# Fitting a nanobody to a DUF3658 domain

A surface that mixes charged and nonpolar side chains poses a double problem: a binder has to cover the nonpolar atoms while compensating any charges it removes from water. The DUF3658 domain-containing protein from Pantoea presents such a site, built from helical residues and neighbouring loops.

Target sequence, possibly one domain of the protein: MMNFKTVINIDEATCQELILKECNSEWTIVTYIVADVMTATREKFGKMEGDLAIEERLKYLASIGMIEIDDPSQRYGRYNVRLSKTYRTK

Starting nanobody (VHH): EVQLVESGGGLVQPGGSLTLSCAASGFSVGDNDMAWYRQAPGKKRELVAAIFPYDYTVYMDSVKGRFTISRDNAKNSVYLQMNSLRAEDTAVYYCARRLRKGTNSVSWGQGTLVTVSS

Predicted starting complex, target first:
Amino acid sequence: MMNFKTVINIDEATCQELILKECNSEWTIVTYIVADVMTATREKFGKMEGDLAIEERLKYLASIGMIEIDDPSQRYGRYNVRLSKTYRTK
Amino acid sequence: EVQLVESGGGLVQPGGSLTLSCAASGFSVGDNDMAWYRQAPGKKRELVAAIFPYDYTVYMDSVKGRFTISRDNAKNSVYLQMNSLRAEDTAVYYCARRLRKGTNSVSWGQGTLVTVSS
């Protein structure tokens, strides 16, 4: 059951799909991925979703094994992310 | 030819202010993700601030509220306003342009030194 502290304007499944679409196999700093998703939400839906709201969904995707985080103890802007090997091989 | 030229570094006392400038050529700063990184002696280069499409900005926690990133499309330049400077802010500061969506690939300028010391 997903129980997010932050609110988004778009459908939850759509937000998760955008996060996965913007991630790739290369370690990339989380702020760049979140910014790419924010830009996509602005361009596709006319509203830019909040960075912390997108990060919360990104961390959820990591908790279920779709995204890897190199240092989960770090604050926003100080850790890297990539697509899980299992997700990419599909 | 793509170039990024940083300027505005120098020696300042704690609590002081500096404005760093990055003059870009070969591309439009308004169409690109632009950033400032810094590297203190013996430390890894780290992201300080970035500016993205639709004027979204991000900052590392230790500079939030003290530093402001901005751009001027007419001058094709990016700026970093640094206020309330501390000794920990001493570093070489680099202007950067993100090369590809979905990666950390950036191009760098030569850097400008900021020294915060009594």

All structures and binding outcomes here are computed predictions, with nothing measured. Numbering is sequential along each chain and follows no antibody scheme. Each step mutates the running best and is compared with it.

## The helical face

Step 1, V106I in CDR3, outperforms the starting design in silico and becomes the running best. Both valine and isoleucine only graze the target's Tyr32, but the binder's Leu47 and Phe52 gain contact with target Thr31. The extra methyl group may act indirectly, by adjusting how the nanobody sits.

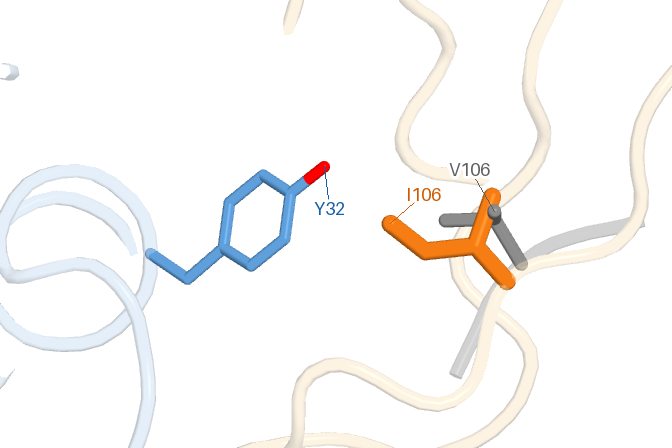
V106I beside target Tyr32, with the old side chain gray, the new one orange and the target blue. Throughout, dashed lines are the polar contacts of just the one model drawn; the text counts only contacts that most of the models share.

Step 2 introduces P53K in CDR2, which outperforms the running best in silico and is kept. Proline merely brushes the target's Thr39, whereas lysine forms a salt bridge with its Glu43. That charge pair probably outweighs the loss of a backbone hydrogen bond from binder Gly102 to target Asn24.

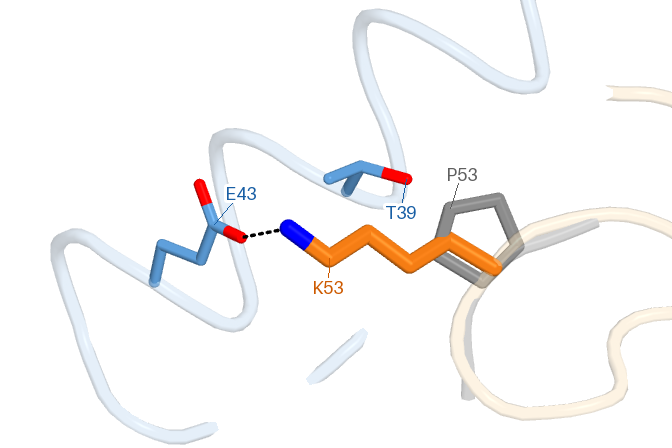
P53K with target Thr39 and Glu43.

In step 3, Y54W/R98G underperforms in silico by a wide margin. In the running best, Tyr54 of CDR2 lies against the target's Arg42, Glu43 and Met48 and hydrogen-bonds to Glu43. Arg98 of CDR3 rests on target Tyr32 and pairs with Asp36. The variant cannot be placed reliably, and the two mutations' effects cannot be separated.

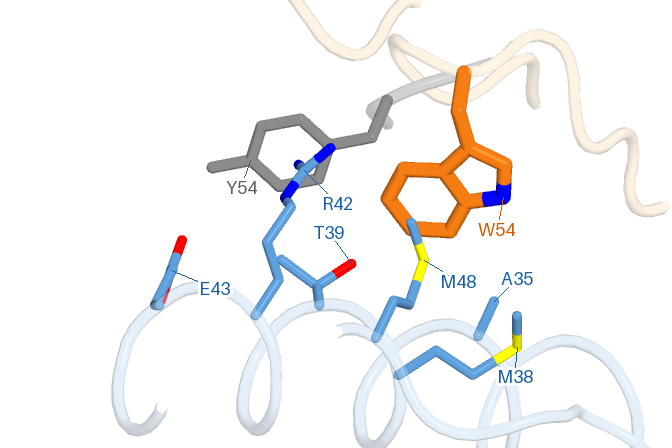
Y54W with target residues including Arg42, Glu43 and Met48.

Step 4, Y54R alone, underperforms heavily in silico. No dependable binding mode emerges. Arginine could in principle pair with the target's Glu43, but it gives up the ring and brings positive charge near target Arg42, either of which may be costly.

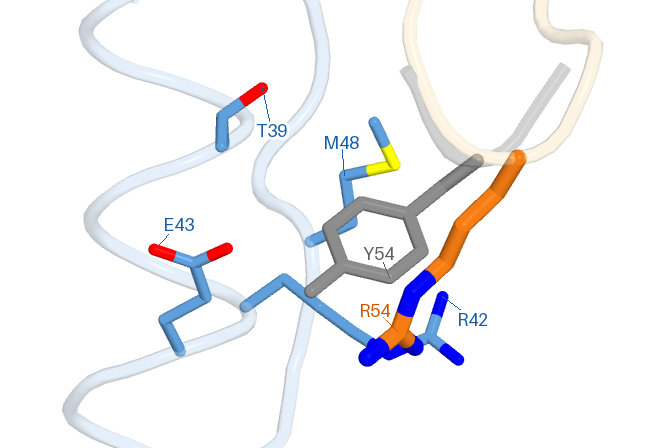
Y54R laid onto the earlier pose, near target Arg42, Glu43 and Met48.

With R98Y, step 5 greatly underperforms in silico. Tyrosine still contacts the target's Tyr32 but cannot form the salt bridge to Asp36, which binder Arg100 takes over. The binder also loses the hydrogen bond from Tyr37 to target Tyr32 and the contact of Phe52 with target Thr31. A neighbouring charge appears to be a poor substitute for Arg98.

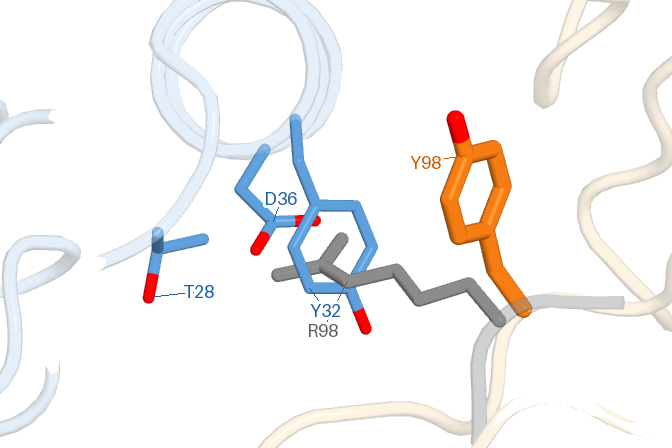
R98Y with target Thr28, Tyr32 and Asp36.

Step 6 tests Y54S/N104L, and the pair underperforms sharply in silico. Serine is too short to reproduce tyrosine's packing or its hydrogen bond to target Glu43. In CDR3, leucine cannot replace asparagine's hydrogen bond to the backbone of target Trp27. The binder's Lys53 salt bridge also disappears, and either mutation could be responsible.

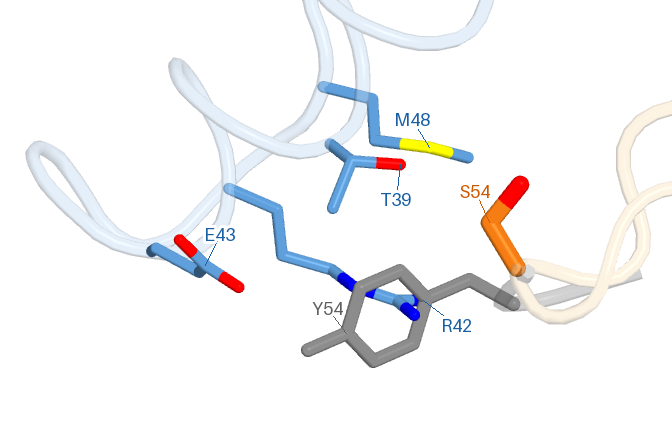
Y54S with target Thr39, Arg42, Glu43 and Met48.

In step 7, the CDR1 mutation D33S underperforms severely in silico. The binder's Asp33 lies near the target's Asp36, so removing its charge looks attractive. Yet serine finds no stable partner and the nanobody shifts, gaining salt bridges elsewhere while Phe52 leaves target Thr31 and Tyr56 loses its hydrogen bond to target Tyr76. Asp33 may help set the orientation, although its own contacts do not show how.

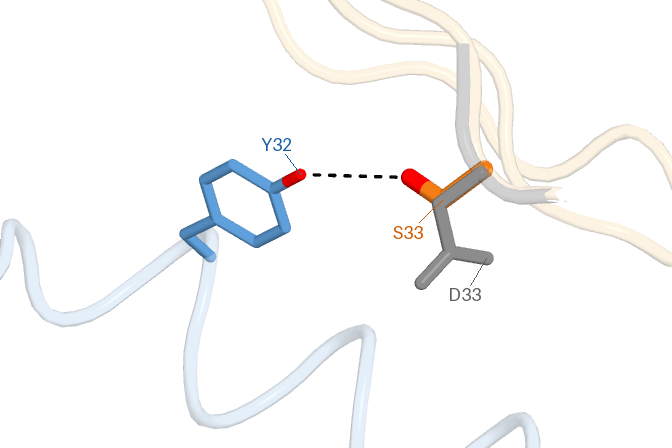
D33S near target Tyr32, with the old binder laid onto the new pose.

## The rim of the site

Step 8, D31T/V58S, outperforms the running best in silico, and both mutations are carried forward. Binder position 31, in CDR1, has no lasting target contact before or after. In CDR2, Val58 packs against target Thr31, while serine only skims it and Tyr76. Elsewhere, binder Lys53 gains contact with target Thr39, and framework residues Met60 and Asp61 engage target Arg78 through packing and a salt bridge. These gains may explain the result, but neither mutation can be credited alone.

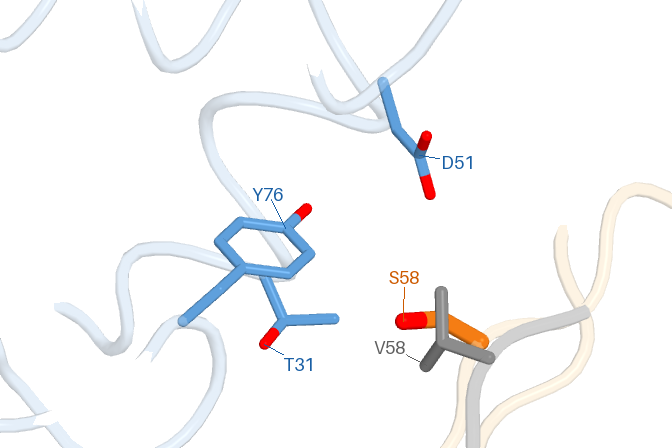
V58S with target Thr31, Asp51 and Tyr76.

Step 9 places G102Y in CDR3 and roughly ties in silico, so glycine stays. Glycine grazes the target's Asn24, and the ring adds only glancing contacts with Lys21 and Glu22. There seems to be room here, but little surface to bury.

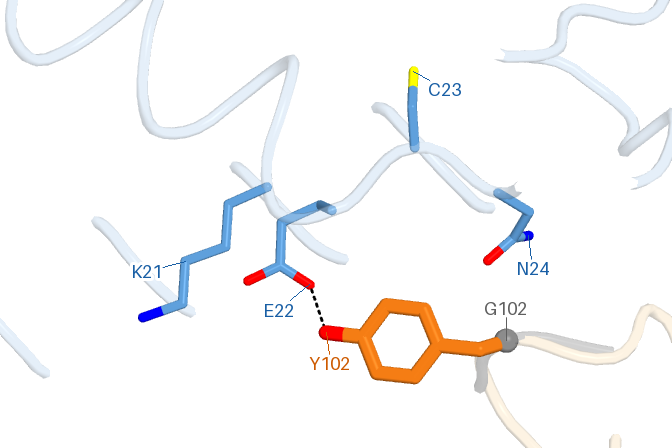
G102Y with target Lys21, Glu22, Cys23 and Asn24.

S28T, in step 10, also runs about level in silico and is not kept. Neither side chain at this CDR1 position holds a contact with the target, consistent with a neutral change.

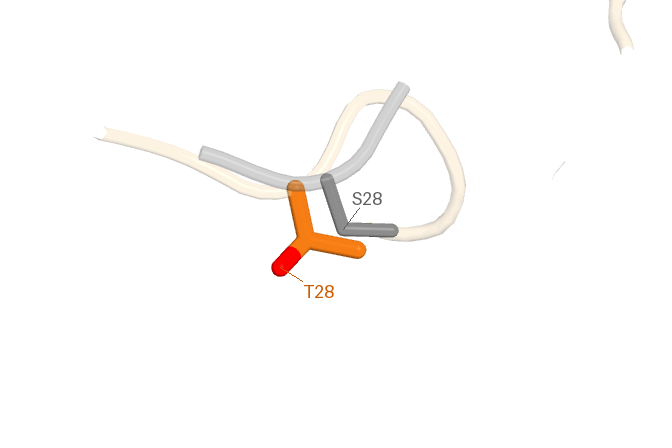
S28T, with no target residue close enough to draw.

## CDR2 and the surface around target Ala35

Step 11 combines Y54S/Y56D and underperforms by a large margin in silico. In the running best, Tyr56 of CDR2 lies against the target's Ala35, Met38, Met48 and Asp51 and hydrogen-bonds to Asp51. The variant has no trustworthy pose. Removing two rings and placing a carboxylate near Asp51 are both plausible causes.

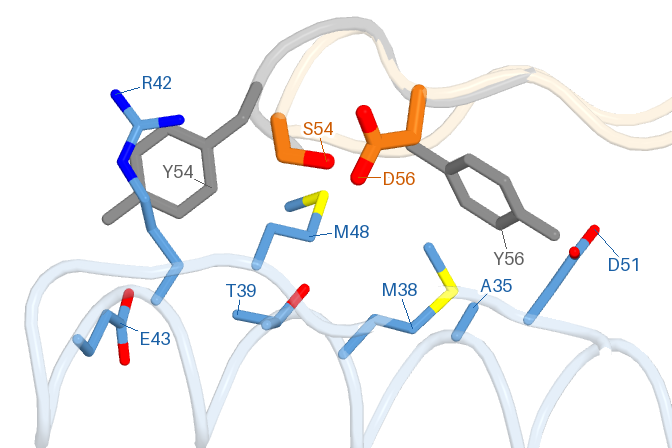
Y54S/Y56D laid onto the earlier pose, near target Met38, Arg42, Glu43, Met48 and Asp51.

In step 12, F52D drastically underperforms in silico. The binder's Phe52 covers target Thr31, Tyr32 and Ala35, and with aspartate the complex is no longer modelled convincingly. Burying a charge on this uncharged patch is probably expensive.

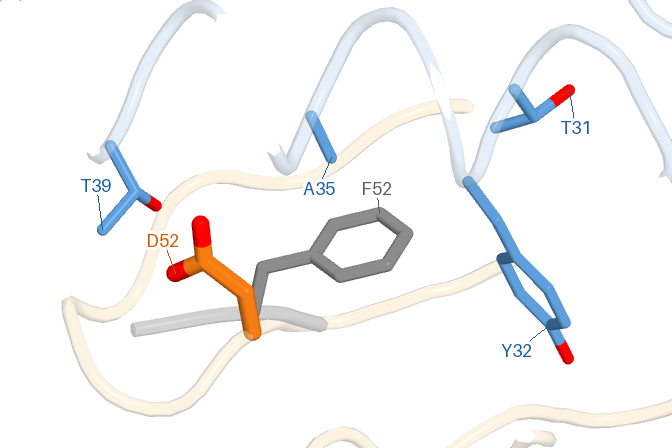
F52D laid onto the earlier pose, beside target Thr31, Tyr32 and Ala35.

Step 13 tries F52H, which likewise underperforms greatly in silico. Its placement is again uncertain. Histidine retains a ring but is smaller and more polar, suggesting that this patch needs phenylalanine's hydrophobic bulk as well as its flat shape.

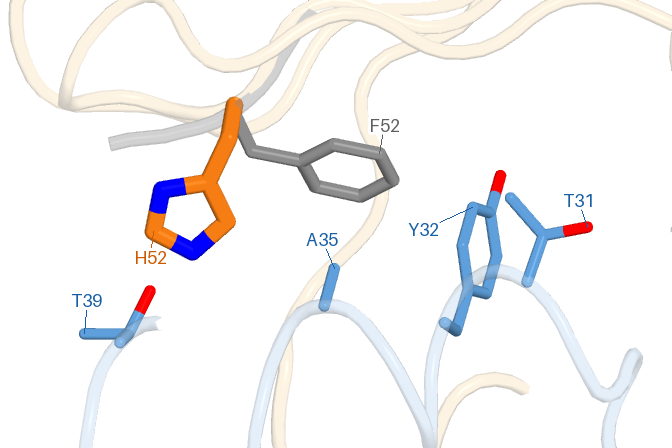
F52H laid onto the earlier pose, beside target Thr31, Tyr32 and Ala35.

D33G/K53E, in step 14, underperforms in silico. Glutamate keeps lysine's contact with target Thr39 but cannot pair with Glu43, and the framework loses its hold on target Arg78. Glycine at binder position 33 makes no persistent contact. The charge reversal is a likely cost, although step 7 shows that replacing Asp33 can hurt by itself.

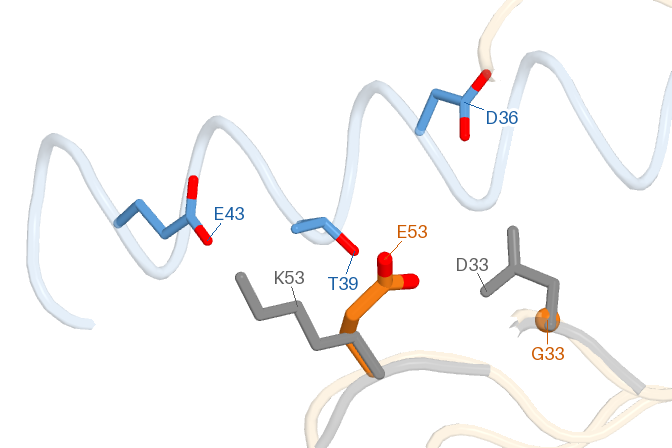
D33G/K53E with target Asp36, Thr39 and Glu43.

## CDR3 alongside CDR2

Step 15, G102R, approximately matches the running best in silico and is set aside. Unlike glycine, arginine hydrogen-bonds to the backbone of target Lys21 and Cys23, while binder Met60 loses contact with target Arg78. Hydrogen bonds at the rim may gain little because water competes for the same groups.

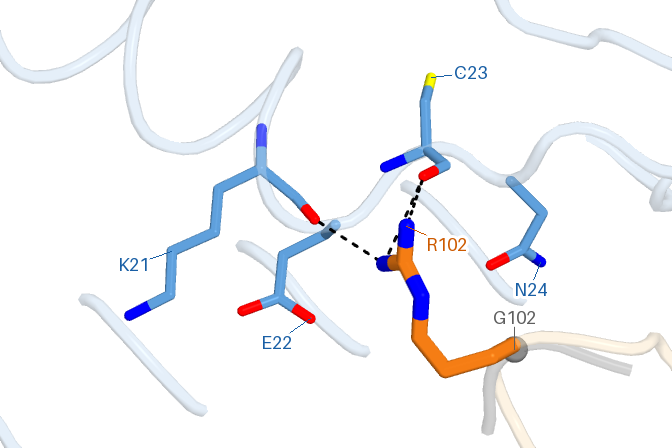
G102R with target Lys21, Glu22, Cys23 and Asn24.

In step 16, K53P/K101R underperforms in silico. Restoring proline removes the salt bridge to target Glu43. In CDR3, Lys101 pairs with target Glu22 and rests against Asp36, but arginine keeps neither contact despite its equal charge. The framework contacts with target Arg78 also go. Step 2 suggests that proline accounts for some of the decline.

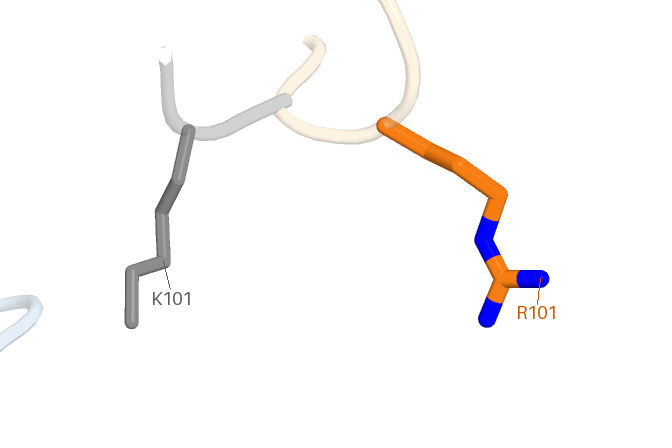
K101R, with the old binder laid onto the new pose and no target residue close enough to draw.

Step 17 makes Y56R/T103I, which underperforms steeply in silico. Arginine still reaches the target's Ala35 and Met38 but loses Met48 and Asp51, even though its charge complements the aspartate. In CDR3, position 103 trades a faint contact with target Glu26 for one with Asn24. The lost tyrosine is the likelier cause, though it is not tested alone.

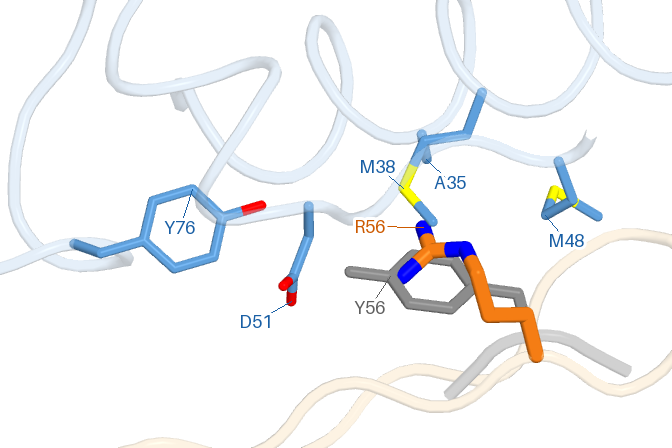
Y56R with target Ala35, Met38, Met48, Asp51 and Tyr76.

For step 18, T103R makes little difference in silico, and threonine remains. Threonine brushes target Glu26, and arginine only brushes Glu26 and Asn24. No salt bridge forms, which may be why the added charge brings no benefit.

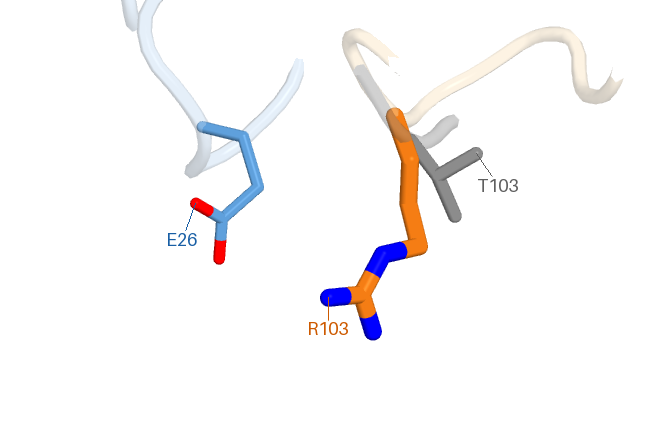
T103R beside target Glu26.

Step 19, Y56D/R98E, underperforms heavily in silico. The variant yields no reliable complex. Binder Tyr56 and Arg98 normally engage the target's Asp51 and Asp36, so each mutation would replace a favorable contact with like charges. Their separate costs are unresolved.

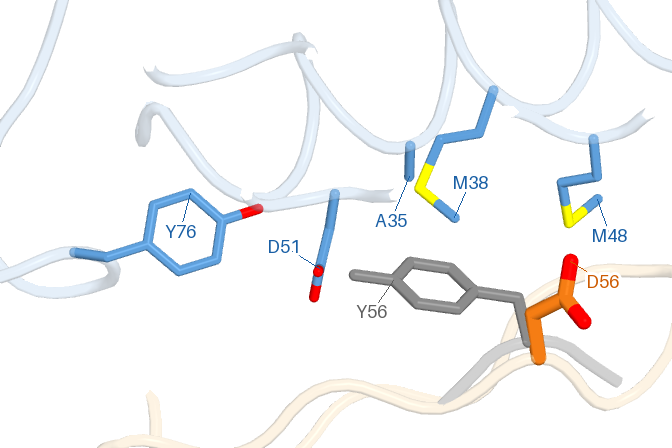
Y56D laid onto the earlier pose, near target Ala35, Met38, Met48 and Asp51.

## The interface as a whole

The overall best is the design from step 8, carrying D31T/P53K/V58S/V106I. It far outperforms the starting nanobody in silico, and its interface is predicted with confidence.

Final sequence: EVQLVESGGGLVQPGGSLTLSCAASGFSVGTNDMAWYRQAPGKKRELVAAIFKYDYTSYMDSVKGRFTISRDNAKNSVYLQMNSLRAEDTAVYYCARRLRKGTNSISWGQGTLVTVSS

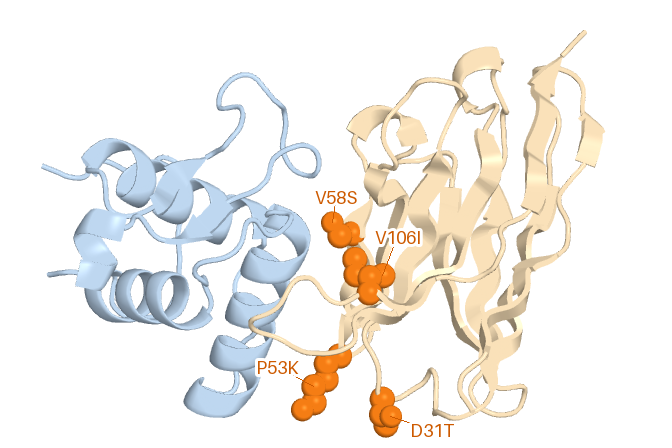
The final complex, with the target pale blue, the binder pale orange and side chains that differ from the start as orange spheres.

The predictions favor an aromatic core in CDR2: Phe52 over the target's Thr31, Tyr32 and Ala35, with Tyr54 and Tyr56 combining packing with hydrogen bonds to target Glu43 and Asp51. Around it they favor well-placed positive charges, with binder Lys53 facing Glu43, Arg98 facing Asp36 and, less certainly, Lys101 facing Glu22. Isoleucine at binder position 106 and the Thr31/Ser58 pair appear to help indirectly, the pair perhaps by bringing the framework against target Arg78.

Binder positions 28, 102 and 103 tolerate the substitutions tried, without predicted gain. The models argue against exchanging the core rings for small or charged side chains, against setting new acids opposite the target's carboxylates, and against removing the binder's Asp33 merely because it lies near a like charge.